# Substitutions in a nanobody against a Chlorovirus NFACT domain protein

A phenylalanine on a helix lay at the centre of this site, offering its flat, nonpolar ring to the binder. Helical residues surrounded it, and a strand from the start of the chain ran nearby. The target was the NFACT RNA-binding domain-containing protein of Chlorovirus, and the binder was a nanobody (VHH) of 116 residues.

Target sequence: MKTINFNGYTIVAGQNARENDMLTLQSSGNDMWFHVENIPGSHVILKDAVEVTKDVINYAAFIAASMSKGKGNVNVIYTNIYNVEKRKFSKPGEVFVESYQHVSINLK

Starting nanobody: QLQLVESGGGLVQAGGSLRLSCTASGSGDLMGWFRQGPGKEREFVAVIYVSNGAVYYVDSVKGRFTISRDNAKNTLYLQMNSLKSEDTAVYYCAAQEMGGEMVTYWGKGTRVTVSS

Co-folded model of the target and the binder:
Amino acid sequence: MKTINFNGYTIVAGQNARENDMLTLQSSGNDMWFHVENIPGSHVILKDAVEVTKDVINYAAFIAASMSKGKGNVNVIYTNIYNVEKRKFSKPGEVFVESYQHVSINLK
Amino acid sequence: QLQLVESGGGLVQAGGSLRLSCTASGSGDLMGWFRQGPGKEREFVAVIYVSNGAVYYVDSVKGRFTISRDNAKNTLYLQMNSLKSEDTAVYYCAAQEMGGEMVTYWGKGTRVTVSS
Repeated sequence: MKTINFNGYTIVAGQNARENDMLTLQSSGNDMWFHVENIPGSHVILKDAVEVTKDVINYAAFIAASMSKGKGNVNVIYTNIYNVEKRKFSKPGEVFVESYQHVSINLK
Repeated sequence: QLQLVESGGGLVQAGGSLRLSCTASGSGDLMGWFRQGPGKEREFVAVIYVSNGAVYYVDSVKGRFTISRDNAKNTLYLQMNSLKSEDTAVYYCAAQEMGGEMVTYWGKGTRVTVSS
């Protein structure tokens, strides 16, 4: 797993499907989940996302975009961890999210 | 272990330009610029994700500042255009390793003063 500090917050990223599952399933409380929309990439968790600013959200989204297979302009979706569901028969690293926000990240 | 040395700070008139450099003894996974204005906390300015060159900027500097890196020289740059008085700060180069332990390396900073 990769871990980063930004503005007093901890951001954790999975490096494979097993870590993505472990990270997502073990997250709780006010944790915020990030992933590139419809593109393979890391699951990224912003730990204890209490009173987060736009800068913190955008930085976590930038990490998710940077650790993805995306190129150019990508959409990153994010939501509270409680909105992230691991369904029966899901593939490793696969989750379902119905309620989320998004931010666009340009990777160059 | 990783040493960072900033240079290029100075006095510049509002609307002017300045280029900061940071020579590094190596590389982190992320390299970036932070700044600390008078009486303020240190704040994020810009970052580059070294492996793919992706960049991100704080909103207040988008379109005015450009971060870049010369991989061969391990040198990070910040081109600052259309400078404003609120850009007055000590600018710090930073490198971060994204291993199991978070390690952040900081330079000593270079002072930028924007006069009206």

All structures and changes in binding described here were computed by a model, not measured. Residues are numbered sequentially along each chain, without an antibody numbering scheme.

In the starting complex, the binder's Val47, Ala54 and Tyr56 gathered around that ring, target Phe62, while its Leu30, Gln96, Met98 and Met102 met target Ile4 on the strand. Each step made one or two substitutions in the template, meaning the best design up to that point, and was judged against it.

## Step 1: Y49M/Q96E

After Y49M/Q96E, the binder was predicted to bind more tightly. Binder Tyr49 had rested against Ser66 on the target helix, whereas Met49 only grazed Ser66 and Ile63. Binder Glu96 kept the glutamine's contact with target Ile4, added one with Asn5 and formed a hydrogen bond to the Asn5 backbone. Nearby, binder Met102 left Ile4 and gained a backbone hydrogen bond to Asn5.

Firmer attachment to the strand may explain the gain, although neither substitution was tested alone. Both were carried forward.

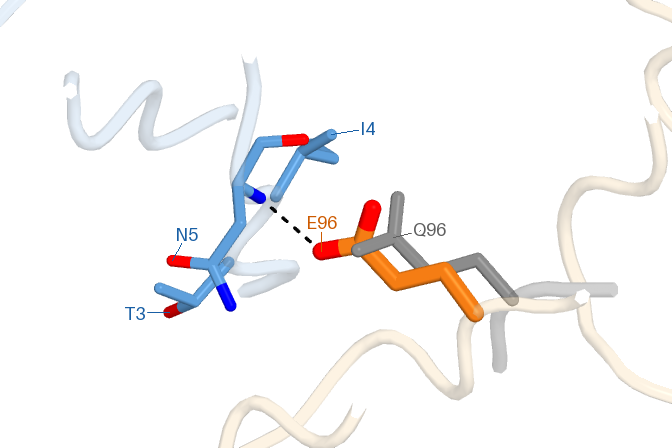
Q96E is shown with target Thr3, Ile4 and Asn5, with the old side chain in gray, the new one in orange and the target residues in blue. In every panel, a dashed line is a polar contact in that particular model; the text follows the consensus of the predictions, so the two can differ.

## Step 2: V47I/E97F

In silico, the V47I/E97F variant's affinity declined sharply relative to the template. Binder Val47 had sat against the rings of target Tyr59 and Phe62, and binder Glu97 had only brushed Thr3. The variant could not be placed reliably on the target, so its contacts offered no explanation. Both substitutions added bulk, but either could have been responsible, and neither was kept.

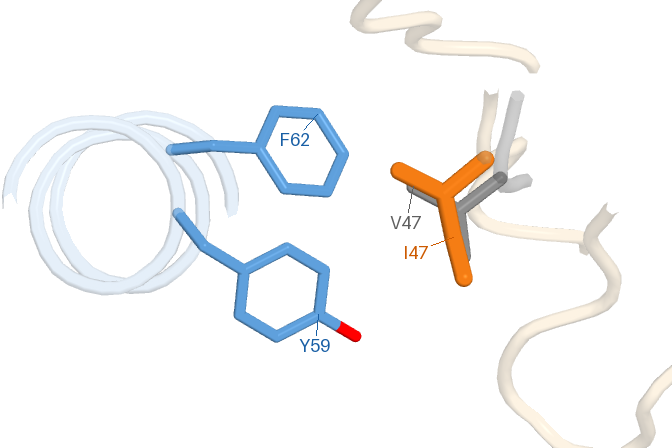
V47I is shown with target Tyr59 and Phe62.

## Step 3: E96L

In the E96L variant, predicted recognition of the target was far poorer than in the template. Binder Glu96 had lain against target Ile4 and Asn5 and hydrogen-bonded to the Asn5 backbone. With leucine, no dependable binding geometry emerged. A hydrocarbon side chain cannot form that bond, which suggested that the position needed a polar tip.

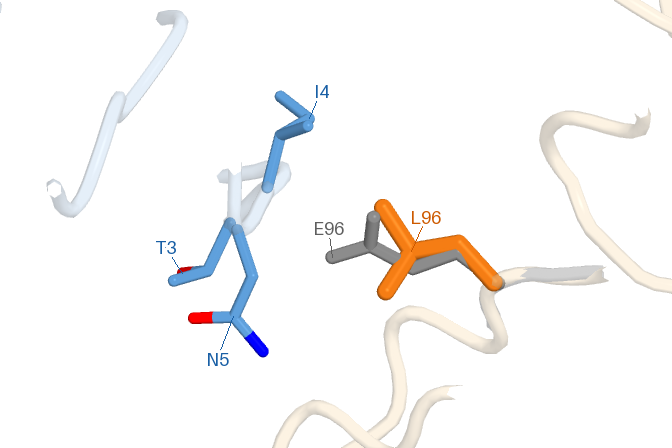
E96L is shown with target Thr3, Ile4 and Asn5, with the variant laid onto the earlier design's pose.

## Step 4: E96I

After E96I, the binder was expected to bind much more loosely. Again the model settled on no trustworthy complex. Like leucine, isoleucine lacks a side-chain partner for the backbone of target Asn5. Similar results from two differently branched residues pointed to lost polarity more than to one awkward shape, and Glu96 stayed.

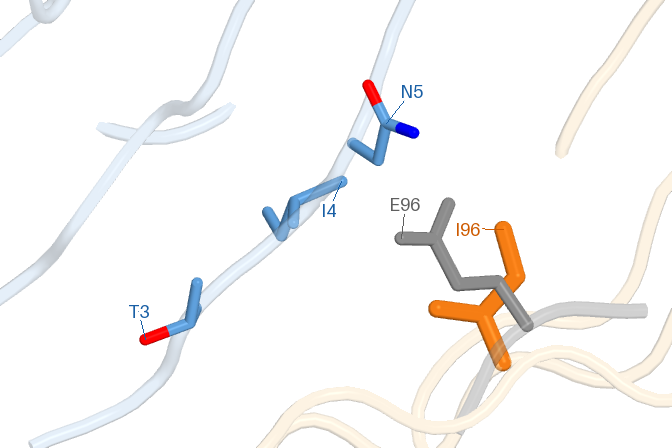
E96I is shown beside target Thr3, Ile4 and Asn5.

## Step 5: L30G/E96K

The computed affinity of the L30G/E96K variant fell far below the template's. Binder Leu30 had bridged target Ile4 on the strand and Ile63 on the helix, and glycine left no side chain for that job. Lysine replaced the acidic group at binder position 96 with a longer, positively charged side chain. The variant's placement was too uncertain to interpret, and the two effects could not be separated.

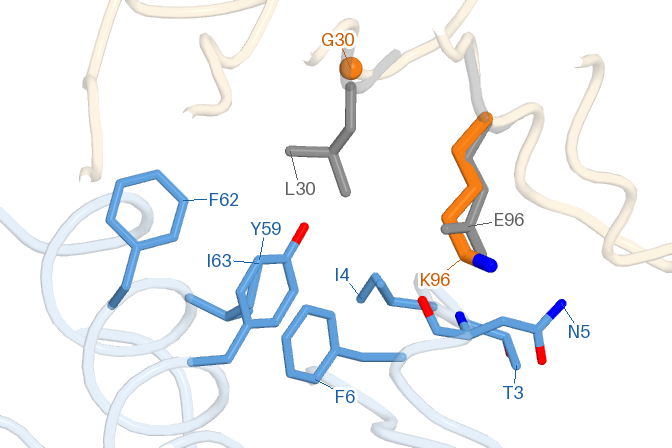
E96K and L30G are shown on the earlier design's pose, with target Thr3, Ile4, Asn5, Phe6, Tyr59, Phe62 and Ile63.

## Step 6: M102P

In the M102P variant, modelled recognition of the target improved over the template. Binder Met102 had touched target Thr3, Asn5 and Thr10 and made a backbone hydrogen bond to Asn5. Pro102 gave up that bond and settled against Thr3 and Ile4, while binder Gly99 gained a backbone hydrogen bond to Thr3.

Proline's ring restricts the backbone, so it may have held this loop, the nanobody's third binding loop, in a shape suited to the strand. The variant became the template.

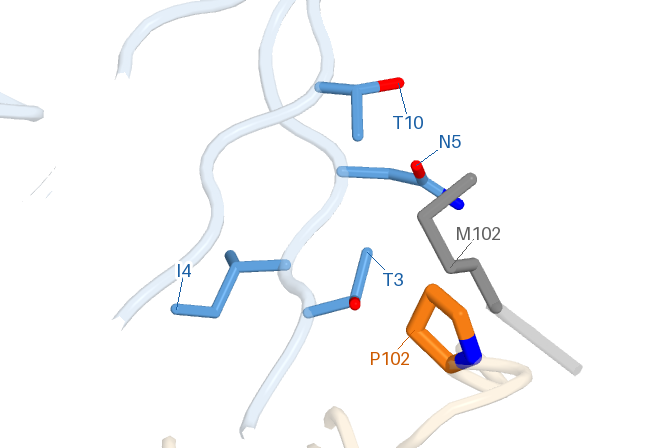
M102P is shown with target Thr3, Ile4, Asn5 and Thr10.

## Step 7: G53Q

After G53Q, the binder was predicted to bind about as before. Binder Gly53 had made only glancing contact with Lys108, the last residue of the target sequence, and Gln53 did the same. This edge of the interface apparently had room for a polar side chain but offered it little. The template kept glycine.

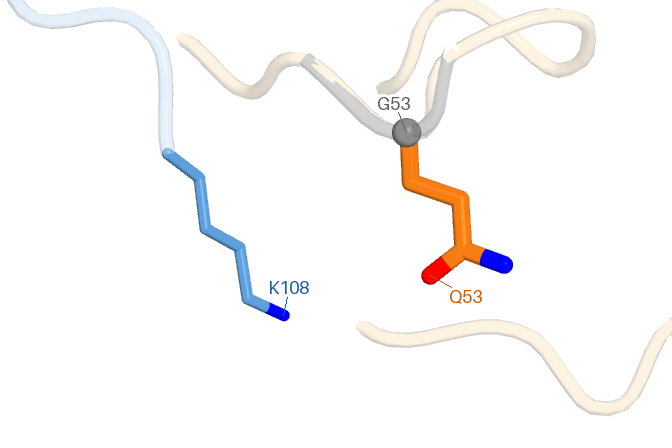
G53Q is shown near target Lys108.

## Step 8: M98W/G99H

In silico, the M98W/G99H variant's affinity declined relative to the template. Binder Trp98 lay against target Lys2 and Ile4, as methionine had. Binder Gly99, however, had hydrogen-bonded to target Thr3, backbone to backbone, and His99 held no consistent contact with the target.

Glycine can adopt backbone angles that are costly for other residues, so histidine may have disturbed the pairing. A penalty from the bulky tryptophan could not be excluded, and both were dropped.

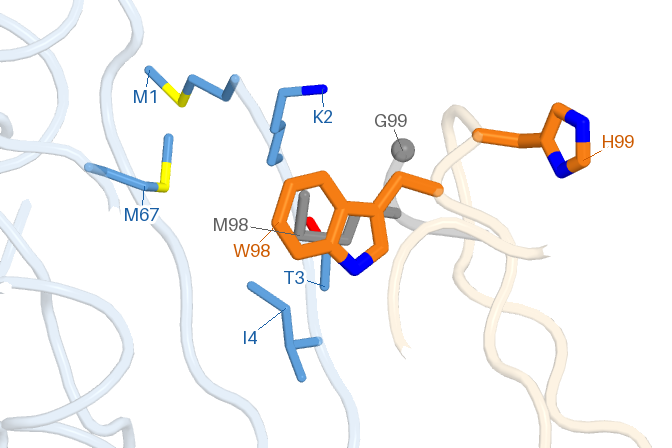
M98W and G99H are shown with target Met1, Lys2, Thr3, Ile4 and Met67.

## Step 9: L30W/Y56L

In the L30W/Y56L variant, predicted recognition was much poorer than in the template. Binder Trp30 kept the leucine's contact with target Ile63 but exchanged Ile4 for Phe62, so it no longer bridged strand and helix. Binder Tyr56 had met target Asn58, Phe62 and Ile105 and hydrogen-bonded to Asn58. Leu56 touched Asn58, Tyr59 and Phe62 without that bond.

A new contact between binder Ala54 and target Leu107 did not compensate. The lost bridge, the lost bond or both could have mattered.

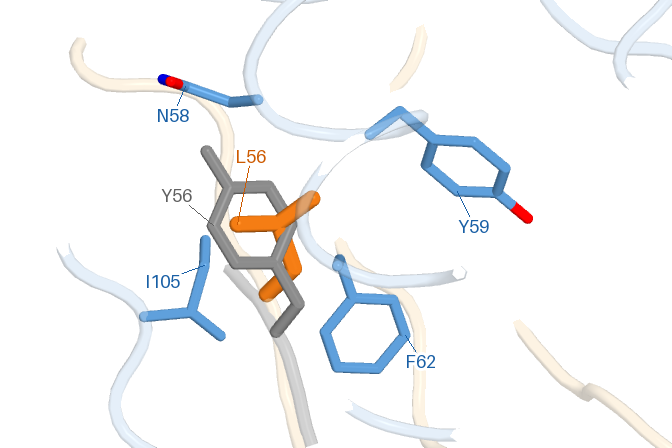
Y56L is shown with target Asn58, Tyr59, Phe62 and Ile105.

## Step 10: E96F

After E96F, the binder was expected to bind far more loosely. Binder Phe96 still leaned on target Ile4, as glutamate did in this template, but the hydrogen bond to the Asn5 backbone was gone. A salt bridge appeared between binder Asp29 and target Lys2 without rescuing the variant. Nonpolar contact alone thus seemed insufficient at position 96.

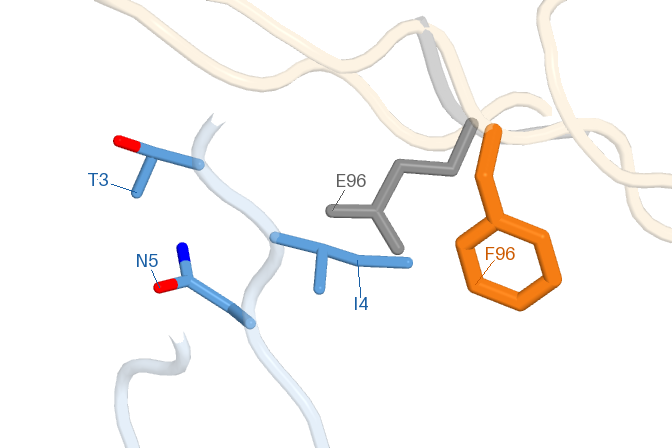
E96F is shown with target Thr3, Ile4 and Asn5.

## Step 11: G28A

The computed affinity of the G28A variant was on par with the template's. Neither glycine nor alanine at this position in the binder's first binding loop made lasting contact with the target. An extra methyl group outside the interface apparently mattered little, and it was not carried forward.

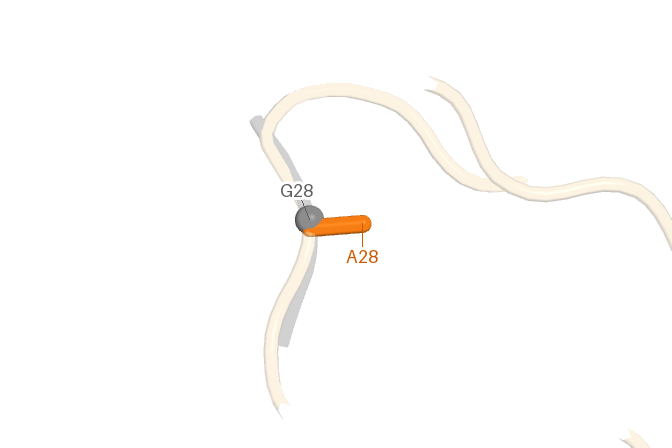
G28A is shown with no target residue close enough to be drawn.

## Step 12: L30Y

In the L30Y variant, modelled recognition was far poorer than in the template. Binder Tyr30 kept the leucine's contacts with target Ile4 and Ile63, reached Phe62 and hydrogen-bonded to Ser66. Binder Met98 also gained contact with target Thr3.

These added contacts did not explain the loss. A large ring may have fitted poorly between strand and helix, which would also agree with the Trp30 variant. A residue can touch more of the target and still suit it less, and Leu30 stayed.

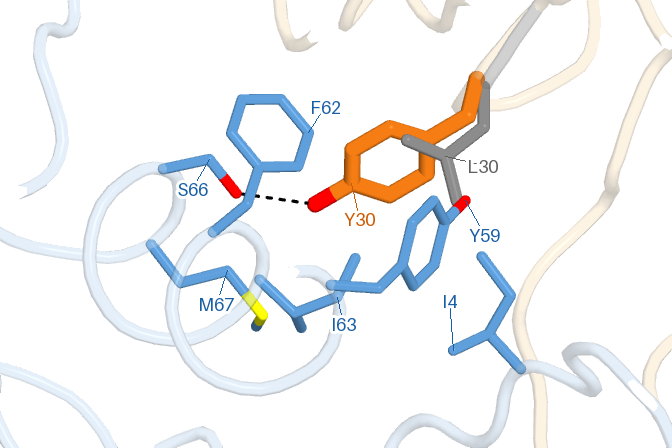
L30Y is shown with target Ile4, Tyr59, Phe62, Ile63, Ser66 and Met67.

## Step 13: E96Q/G100P

After E96Q/G100P, the binder was predicted to bind more tightly. Binder position 96 returned to its starting glutamine, which retained the contact with target Ile4 and the hydrogen bond to the Asn5 backbone, and also rested against Asn5. The bond therefore did not require a negative charge. Binder Pro100, like the glycine before it, only skimmed target Met1 and Thr3.

The neutral amide may have fitted better, or proline may have stiffened the loop. Neither was isolated, and both entered the template.

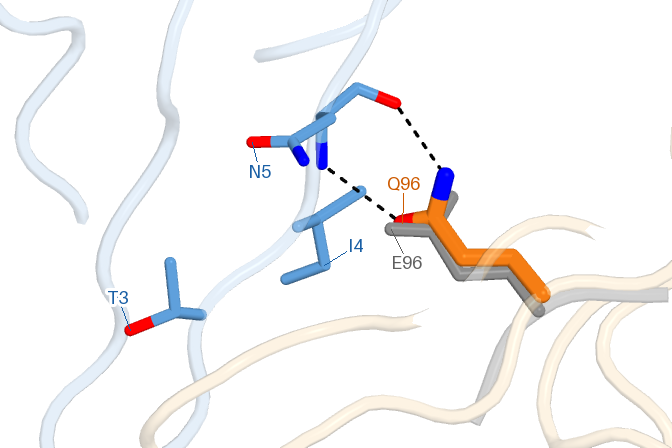
E96Q is shown with target Thr3, Ile4 and Asn5.

## Step 14: V55T/Q96F

In silico, the V55T/Q96F variant's affinity dropped steeply from the template's. Binder Val55 had pressed against target Lys108, whereas the more polar Thr55 made only faint contact with Phe62, Asn106 and Lys108. Binder Phe96 kept target Ile4 but lost both the contact and the hydrogen bond with Asn5, and binder Leu30 came away from Ile4. This variant alone could not apportion the loss.

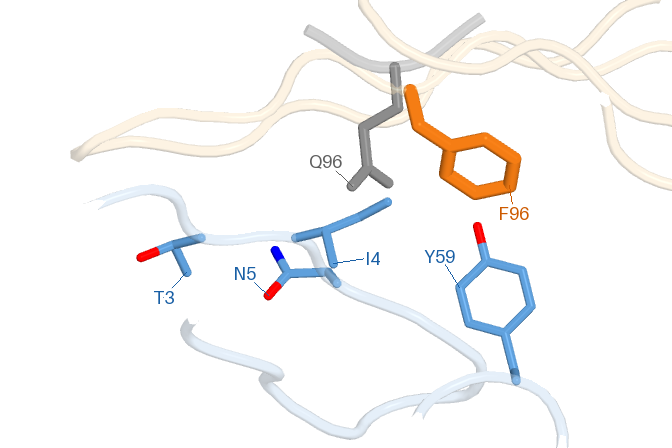
Q96F is shown with target Thr3, Ile4, Asn5 and Tyr59.

## Step 15: Q96F

In the Q96F variant, predicted recognition was far poorer than in the template. Binder Phe96 again touched target Ile4 without the glutamine's hold on Asn5, and binder Leu30 again lost Ile4. Phenylalanine was therefore sufficient for a large loss, while the effect of V55T remained unknown. The missing hydrogen bond was the likeliest cause, since none of the nonpolar residues tried here could supply it.

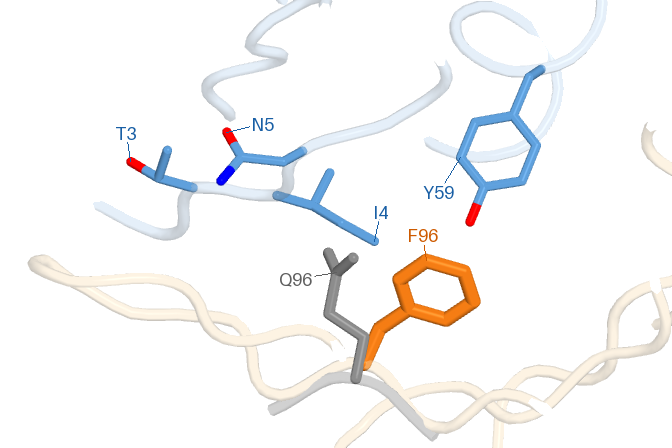
Q96F is shown beside target Thr3, Ile4, Asn5 and Tyr59.

## Step 16: N52T/G99D

After N52T/G99D, the binder was expected to bind more loosely. Binder Asn52 had hydrogen-bonded to the backbone of target Ser66, which the shorter Thr52 scarcely reached. Binder Asp99 formed a salt bridge with target Lys2 but lost the glycine's backbone pairing with Thr3. The charge pair apparently did not repay the lost hydrogen bonds, although each substitution's share was unresolved. Neither was kept.

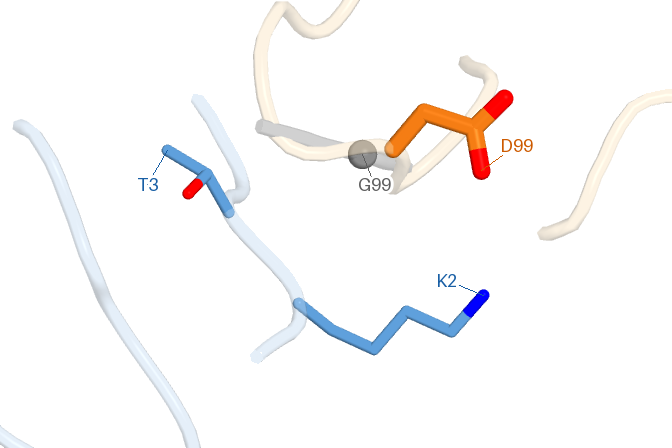
G99D is shown with target Lys2 and Thr3.

## The design carrying Y49M/G100P/M102P

The best design overall was the template from step 13. It differed from the start by Y49M/G100P/M102P, ranked far above it in predicted binding and had a confidently modelled interface.

Final nanobody: QLQLVESGGGLVQAGGSLRLSCTASGSGDLMGWFRQGPGKEREFVAVIMVSNGAVYYVDSVKGRFTISRDNAKNTLYLQMNSLKSEDTAVYYCAAQEMGPEPVTYWGKGTRVTVSS

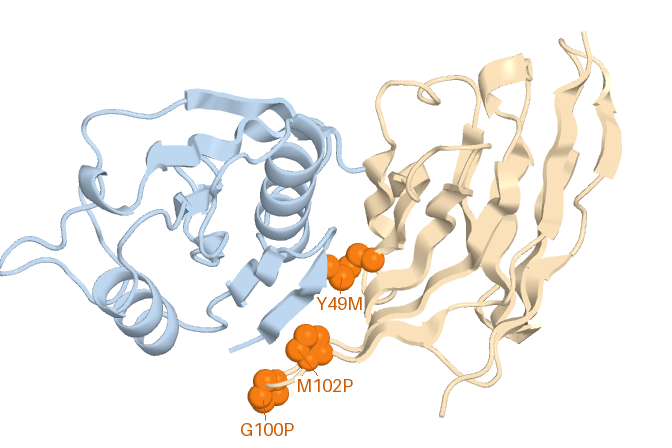
The whole final complex is shown with the target in pale blue, the binder in pale orange and the side chains that differ from the start as orange spheres.

## What this target wanted from a binder

Along the target strand, the predictions favored hydrogen bonds to the backbone, flanked by nonpolar contact. Binder position 96 did best with glutamine or glutamate reaching the Asn5 backbone. Binder Gly99 paired with target Thr3, Met98 covered Lys2 and Ile4, and Pro102 lay along Thr3 to Asn5. Pro102 was beneficial by itself, whereas Met49 and Pro100 were only tested in pairs.

Between strand and helix, the predictions favored a medium-sized aliphatic residue, binder Leu30, spanning target Ile4 and Ile63. The binder's hydrophobic Phe34, Phe44, Val47 and Ala54 covered the target's aromatic patch of Phe6, Tyr59 and Phe62. Polar links joined binder Tyr56 to target Asn58, Asn52 to Ser66 and Asp59 to Lys54, although none was tested alone.

The predictions argued against nonpolar side chains at binder position 96 and large rings at position 30. On the weaker evidence of paired substitutions, they also favored leaving Gly99 in place to pair with the target's backbone.